Side-chain replacements in a minibinder against a Desulfuribacillus thioesterase domain

The surface covered by the binder consisted of an exposed β-strand and the helices beside it, on a thioesterase domain-containing protein from Desulfuribacillus. All structures and effects on binding described here were computed, and none has been checked by experiment.

Target sequence: MKVVYHANYAVWFEVARTNALRETGHSYKEMEQLGVVMPVVELNCKYKRPATYDDILEVHAQIITFTGVKLVFRYKVIHKERQELLAEGETVHAFLKHGRPINLKKQHPEFAELITNVMEGSNV

Starting binder, 64 residues: QDKRYYNEFITTIDVDGDVEGITILLIEEDEDGNEKELERLEVLAKIRTEDGDVDVIVRERTRN

Predicted starting complex, target first:
């Protein structure tokens, strides 16, 4: 039984948040096409139990803060079959356009509203 | 009246990061922090294209 390296959790976080953002539809893709990027400026991960290479995982992601200049995701990594918490973490993102920090609520209020709706559960 | 609502996204993966499914939850949280799942949406299929996956979403409402 081989234990998964801890750096893989950051990759799993990225997959989960990308899927969450894509569920806003074309607006996420449009944001990227306009040159807006969301670099990770902070990463936090707490490892509770190891994962192994045969495991199937649930990566739970939630947007917990969006100010327009800052976006925070919270994650939990759960072993699917055992429903055990394996790790938890957060990523903090800035918004850049053409290498410059922006306030998304000012520069692209339509995109900012979509993120707010996802965060608050009003995106149906 | 003082309840909060949020989405939680569940991505089911293997350890290589290959996605097997996506679930979207609508969660209601009361003042004491108690959580209740109001809705659950499951992605039923993935169709791969040149640019990536295209998801089919079927809404299923779960009541408490």
């Amino acid at each position: 039984m081989k234990v998964v390296y801890h750096a893989n959790y950051a990759v799993w976080f990225e997959v989960a948040r990308t899927n969450a953002l894509r569920e806003t539809g074309h607006s996420y893709k449009e944001m990227e096409q306009l040159g807006v990027v969301m670099p990770v400026v902070e990463l936090n991960c707490k490892y509770k139990r190891p994962a192994t290479y045969d495991d199937i995982l649930e990566v739970h992601a939630q947007i917990i803060t969006f100010t327009g200049v800052k976006l925070v995701f919270r994650y939990k990594v759960i072993h699917k079959e055992r429903q055990e918490l394996l790790a938890e973490g957060e990523t903090v993102h800035a918004f850049l356009k053409h290498g410059r920090p922006i306030n998304l609520k000012k520069q692209h209020p339509e995109f900012a509203e979509l993120i707010t709706n996802v965060m608050e559960g009003s995106n149906v | 009246q003082d309840k909060r609502y949020y989405n939680e996204f569940i991505t089911t993966i293997d350890v290589d990061g290959d996605v097997e499914g996506i679930t979207i939850l609508l969660i209601e949280e009361d003042e004491d922090g108690n959580e209740k799942e109001l809705e659950r949406l499951e992605v039923l299929a993935k169709i791969r294209t040149e640019d990536g996956d295209v998801d089919v979403i079927v809404r299923e409402r779960t009541r408490n």

The binder's first strand paired with the target's, with Phe9, Thr11 and Ile13 making backbone hydrogen bonds to target Ala61, Val59 and Leu57, respectively. Each design was made from, and compared with, the best binder so far, called the incumbent.

Design 1. The double replacement I10M/T11R was predicted to be very harmful. Binder Ile10 had rested against target Glu58 and His60, while Thr11 had touched target Ala16 and hydrogen-bonded to Asn19. The variant could not be placed reliably on the target. Two long, flexible side chains may have disturbed the strand pairing, but their effects could not be separated.

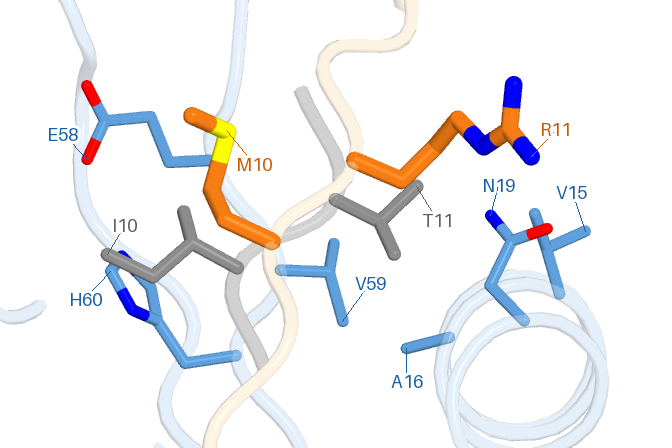
I10M/T11R near target Ala16, Asn19, Glu58 and His60, with old side chains in gray, new ones in orange and target residues in blue. Dashes in these pictures mark polar contacts in a single prediction; some don't hold up in repeat predictions, and the text doesn't count them.

Design 2. F9Y was predicted to be harmful. Binder Phe9 had lain against Ala20, Glu23 and Val118 of the target helices, and with tyrosine the binding arrangement became uncertain. The added hydroxyl perhaps lacked room or a hydrogen-bonding partner.

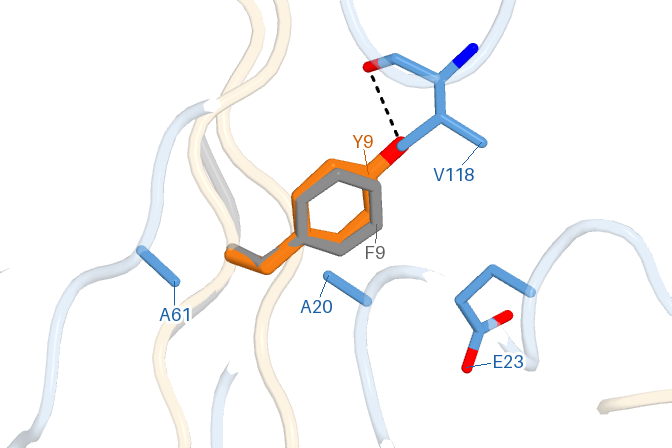
F9Y with target Ala20, Glu23, Ala61 and Val118.

Design 3. With I10V, the prediction was a harmless change. Valine retained the contacts with target Glu58 and His60, suggesting that a smaller β-branched residue served equally well in this strand. With nothing gained, Ile10 stayed.

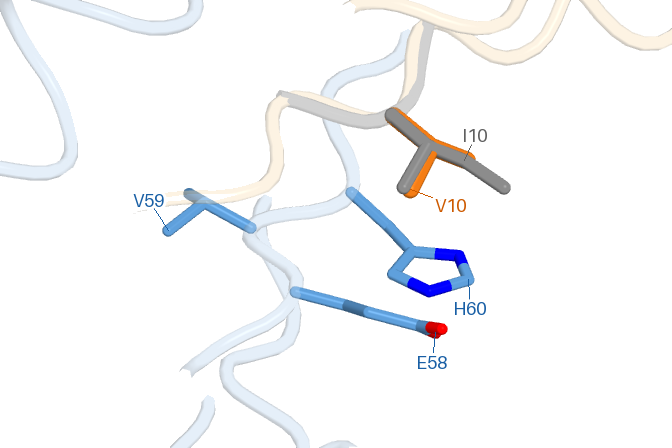
I10V beside target Glu58, Val59 and His60.

Design 4. The pair V19H/R59W was predicted to be harmful. In a binder loop, Val19 had only grazed target Val15 and Asn19, whereas histidine settled against that valine. Neither residue at binder position 59 made steady contact. The binder's own Val15 lost its contacts with target Val4 and the hydrogen bond to Trp12, gaining contacts with Asp55 and Leu57, and binder Asp16 came close to target Asp54. The rearranged loop and the neighboring negative charges may explain the cost.

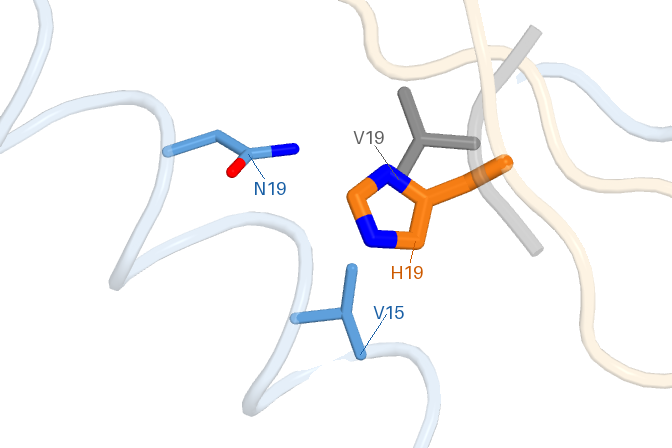
V19H near target Val15 and Asn19.

Design 5. D51S was expected to be harmless. Neither aspartate nor serine in this binder loop engaged the target consistently, and the incumbent was retained.

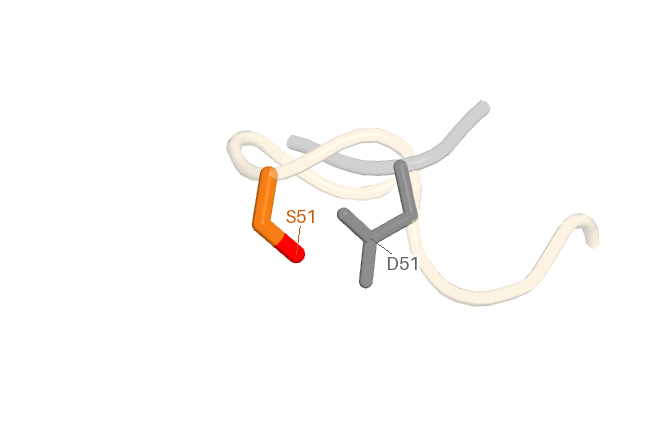
D51S, with the old binder laid onto the new pose and no target residue close enough to draw.

Design 6. For R59K, the predicted effect was harmless. The replacement preserved a positive charge in the binder's sixth strand, where neither side chain held a steady target contact. Arg59 was kept.

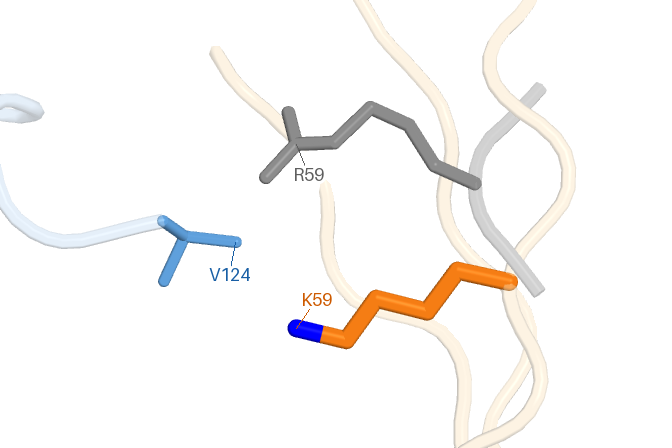
R59K with target Val124.

Design 7. I10N was predicted to be very harmful. The contacts of binder Ile10 with target Glu58 and His60 gave way to a poorly defined complex. Asparagine is polar and favors β-strands less than isoleucine or valine does, so it may have weakened both the packing and the pairing strand.

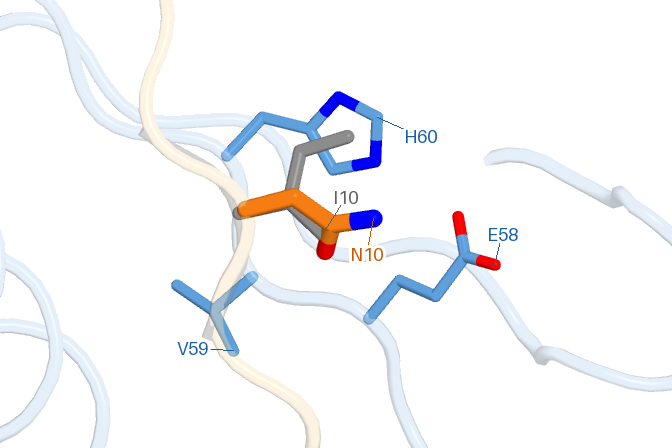
I10N beside target Glu58, Val59 and His60.

Design 8. Combining F9W/R59K was predicted to be very harmful, and no dependable complex emerged. Since R59K alone had made little difference, tryptophan was the likely cause. Its larger ring probably could not fit where binder Phe9 met target Ala20 and Val118.

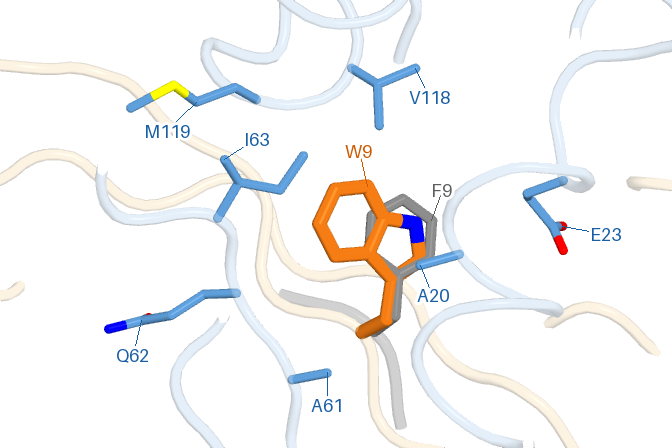
F9W among target Ala20, Glu23, Ala61, Ile63 and Val118.

Design 9. N7H/T11I was predicted to be helpful and became the incumbent. Binder Asn7 had only brushed the target. His7 formed two hydrogen bonds to the backbone of target Val118, one through its own backbone and one through its ring, and touched Val118, Gly121 and Val124. Binder Ile11 gave up threonine's hydrogen bond to target Asn19 but kept the Ala16 contact and the pairing with Val59. Better anchoring at position 7 and a more hydrophobic residue at 11 were both plausible contributors.

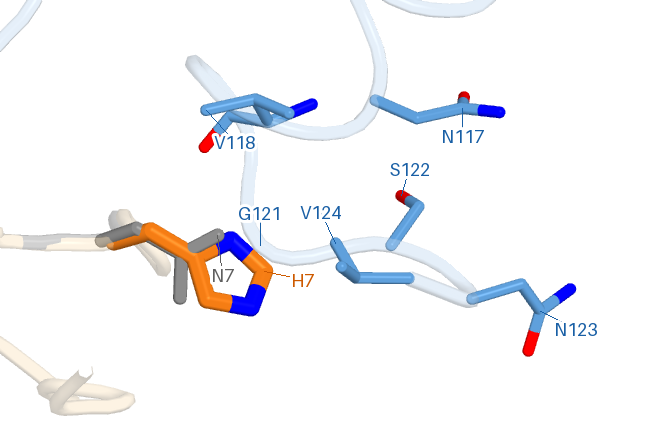
N7H beside target Val118, Gly121 and Val124.

Design 10. On the new incumbent, I10V was again predicted to be harmless. Both side chains met target Glu58 and His60, so isoleucine's extra carbon appeared dispensable. The replacement was not carried forward.

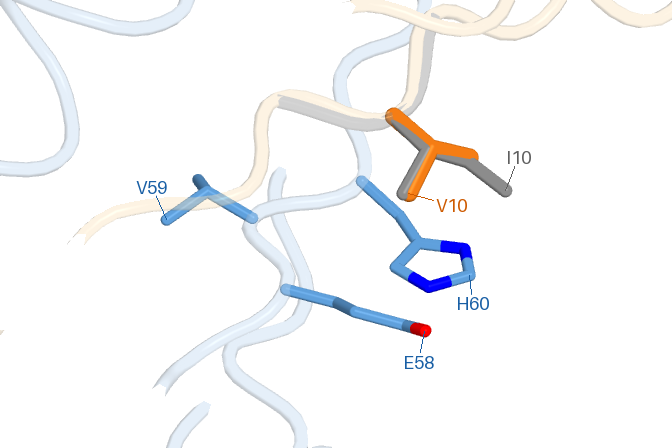
I10V with target Glu58, Val59 and His60.

Design 11. The prediction for F9V/D55Y was a very harmful effect. Binder Phe9 had contacted target Ala20 and Val118, while binder Asp55 had scarcely reached target Arg22. The variant found no well-defined position. Valine may have left the phenylalanine site underfilled, although the tyrosine could also have contributed.

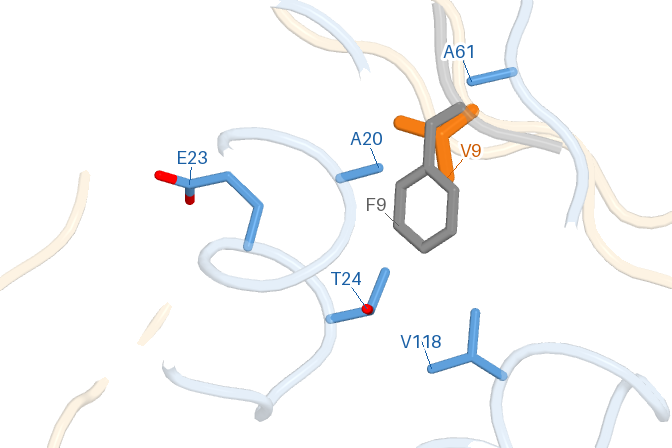
F9V with target Ala20, Glu23, Thr24, Ala61 and Val118.

Design 12. G17F/D55Q was predicted to be very harmful. Binder Gly17 had only skimmed target Trp12 and Val15, and binder Asp55 was similarly peripheral, yet the variant's placement became uncertain. Those weak contacts did not explain the result. Possibly the loop needed a backbone shape that glycine adopts easily.

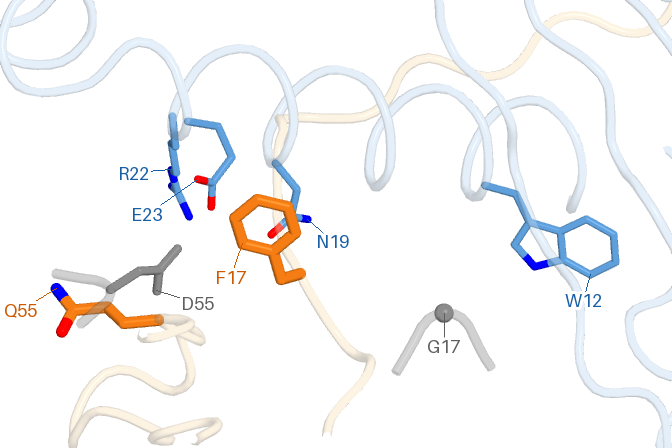
G17F/D55Q near target Trp12, Asn19, Arg22 and Glu23, with the variant laid onto the earlier design's pose.

Design 13. Replacing two residues in F9D/R59I was predicted to be very harmful, leaving no trustworthy binding arrangement. Aspartate put a charge where the binder's ring had met the nonpolar target Ala20 and Val118, a likely penalty. Isoleucine also removed binder Arg59 from the fringe of target Glu23, so the cost could not be assigned to one replacement.

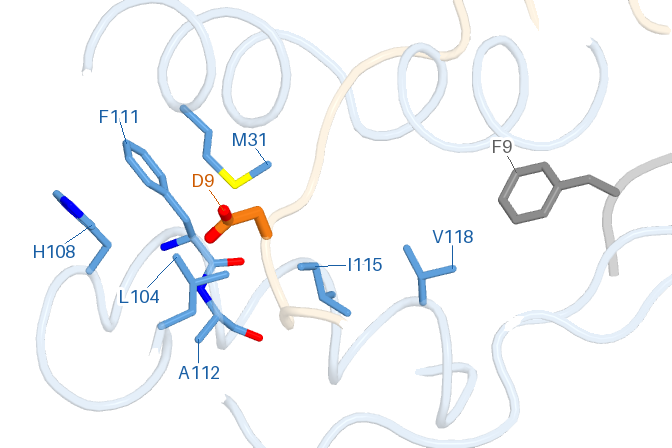
F9D with target Met31, Phe111, Ile115 and Val118, the variant being laid onto the earlier design's pose.

Design 14. E20F was predicted to be helpful and was adopted. In the binder's second strand, Glu20 had made only marginal contact with target Ile56, whereas phenylalanine packed against it. An aromatic ring presumably suited this hydrocarbon side chain better than a carboxylate did. Elsewhere, binder His7, Thr12 and Ile24 gained contacts with target Ser122, Lys80 and Val124, respectively, while binder Val15 lost touch with target Asp55.

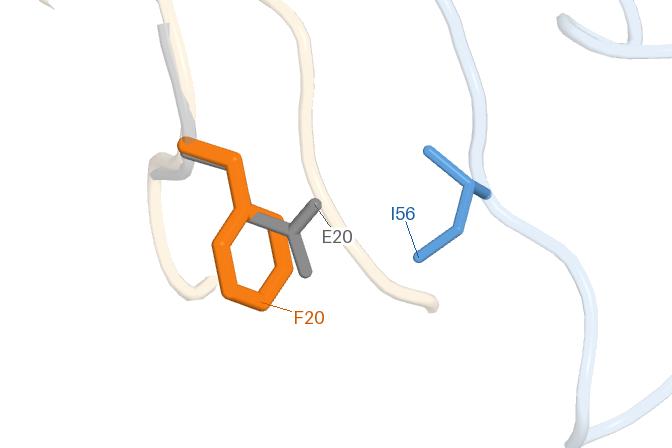
E20F beside target Ile56.

Design 15. Together, T12V/A45K were predicted to be helpful, and both entered the incumbent. Binder Val12 kept threonine's contact with target Lys80. Loop residue Ala45 had made no steady contact, but Lys45 formed a salt bridge with target Glu23, as did binder Arg59. Binder Tyr5 and Phe9 gained contacts with target Gly121 and Thr24, while packing against target His60, Ser122 and Val124 diminished. Charge pairing offered a reasonable explanation, though valine's preference for strands may also have helped.

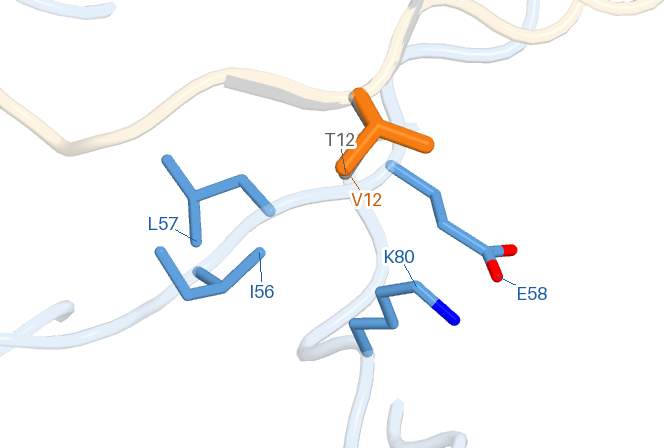
T12V among target Ile56, Leu57, Glu58 and Lys80.

Design 16. I13Y was predicted to be very harmful. Binder Ile13 had nestled against target Trp12, Leu57 and Val59. Tyrosine kept these contacts and the strand pairing, reached target Val15 and hydrogen-bonded to the Trp12 backbone. Nearby binder residues gained contacts too. The contacts therefore did not account for the penalty, which may have reflected strain from fitting a bulky ring.

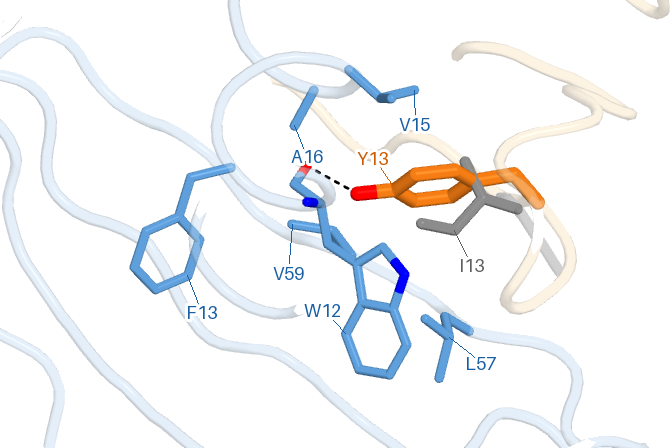
I13Y among target Trp12, Val15, Leu57 and Val59.

Design 17. I11L/I13L was predicted to be harmful. Both binder leucines preserved the isoleucines' contacts and reached target Val15, and Leu11 also touched target Asn19. However, target Glu23 lost its salt bridge with binder Lys45 and its contact with binder Ile22. Removing two β-branched residues may have altered the strand enough to shift the binder.

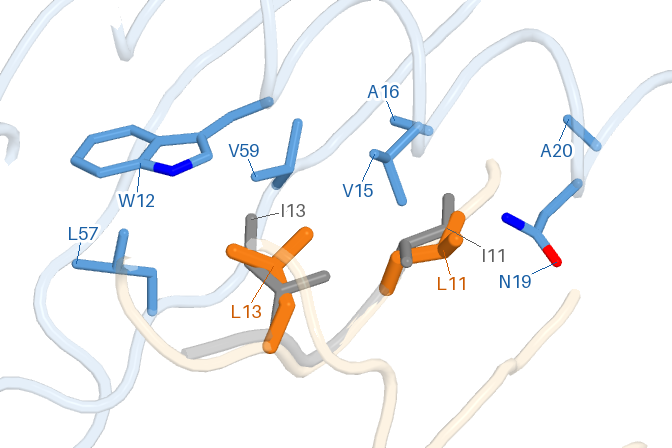
I11L/I13L among target Trp12, Val15, Ala16, Asn19, Leu57 and Val59.

The best binder overall was design 15, which carried N7H/T11I/T12V/E20F/A45K and was predicted to bind far better than the starting sequence, with a confidently modeled interface.

Final binder: QDKRYYHEFIIVIDVDGDVFGITILLIEEDEDGNEKELERLEVLKKIRTEDGDVDVIVRERTRN

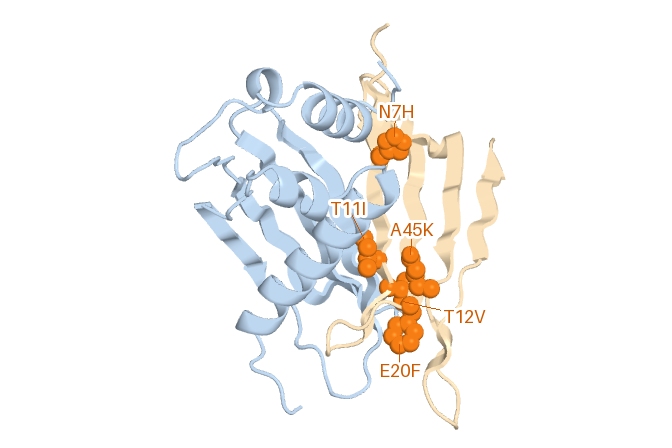
The final complex, with the target in pale blue, the binder in pale orange and side chains that differ from the start as orange spheres.

For this target, the predictions favored a binder strand paired with target Leu57, Val59 and Ala61 and lined with well-fitted nonpolar side chains. Binder position 9 preferred phenylalanine against target Ala20 and Val118, position 10 accepted isoleucine or valine, and positions 11 and 13 did best as isoleucines. Around this core, the favored design had His7 bonded to the target Val118 backbone, Val12 beside target Lys80, and Lys45 and Arg59 paired with target Glu23. Phe20 was also favored, although its contact with target Ile56 was not a steady feature of the final model. The predictions argued against tyrosine or tryptophan at binder position 9, asparagine at 10 and tyrosine at 13. On the less certain evidence of paired replacements, they also disfavored small or charged residues at 9, arginine at 11, leucines at 11 and 13, and bulky additions at loop positions 17 and 19.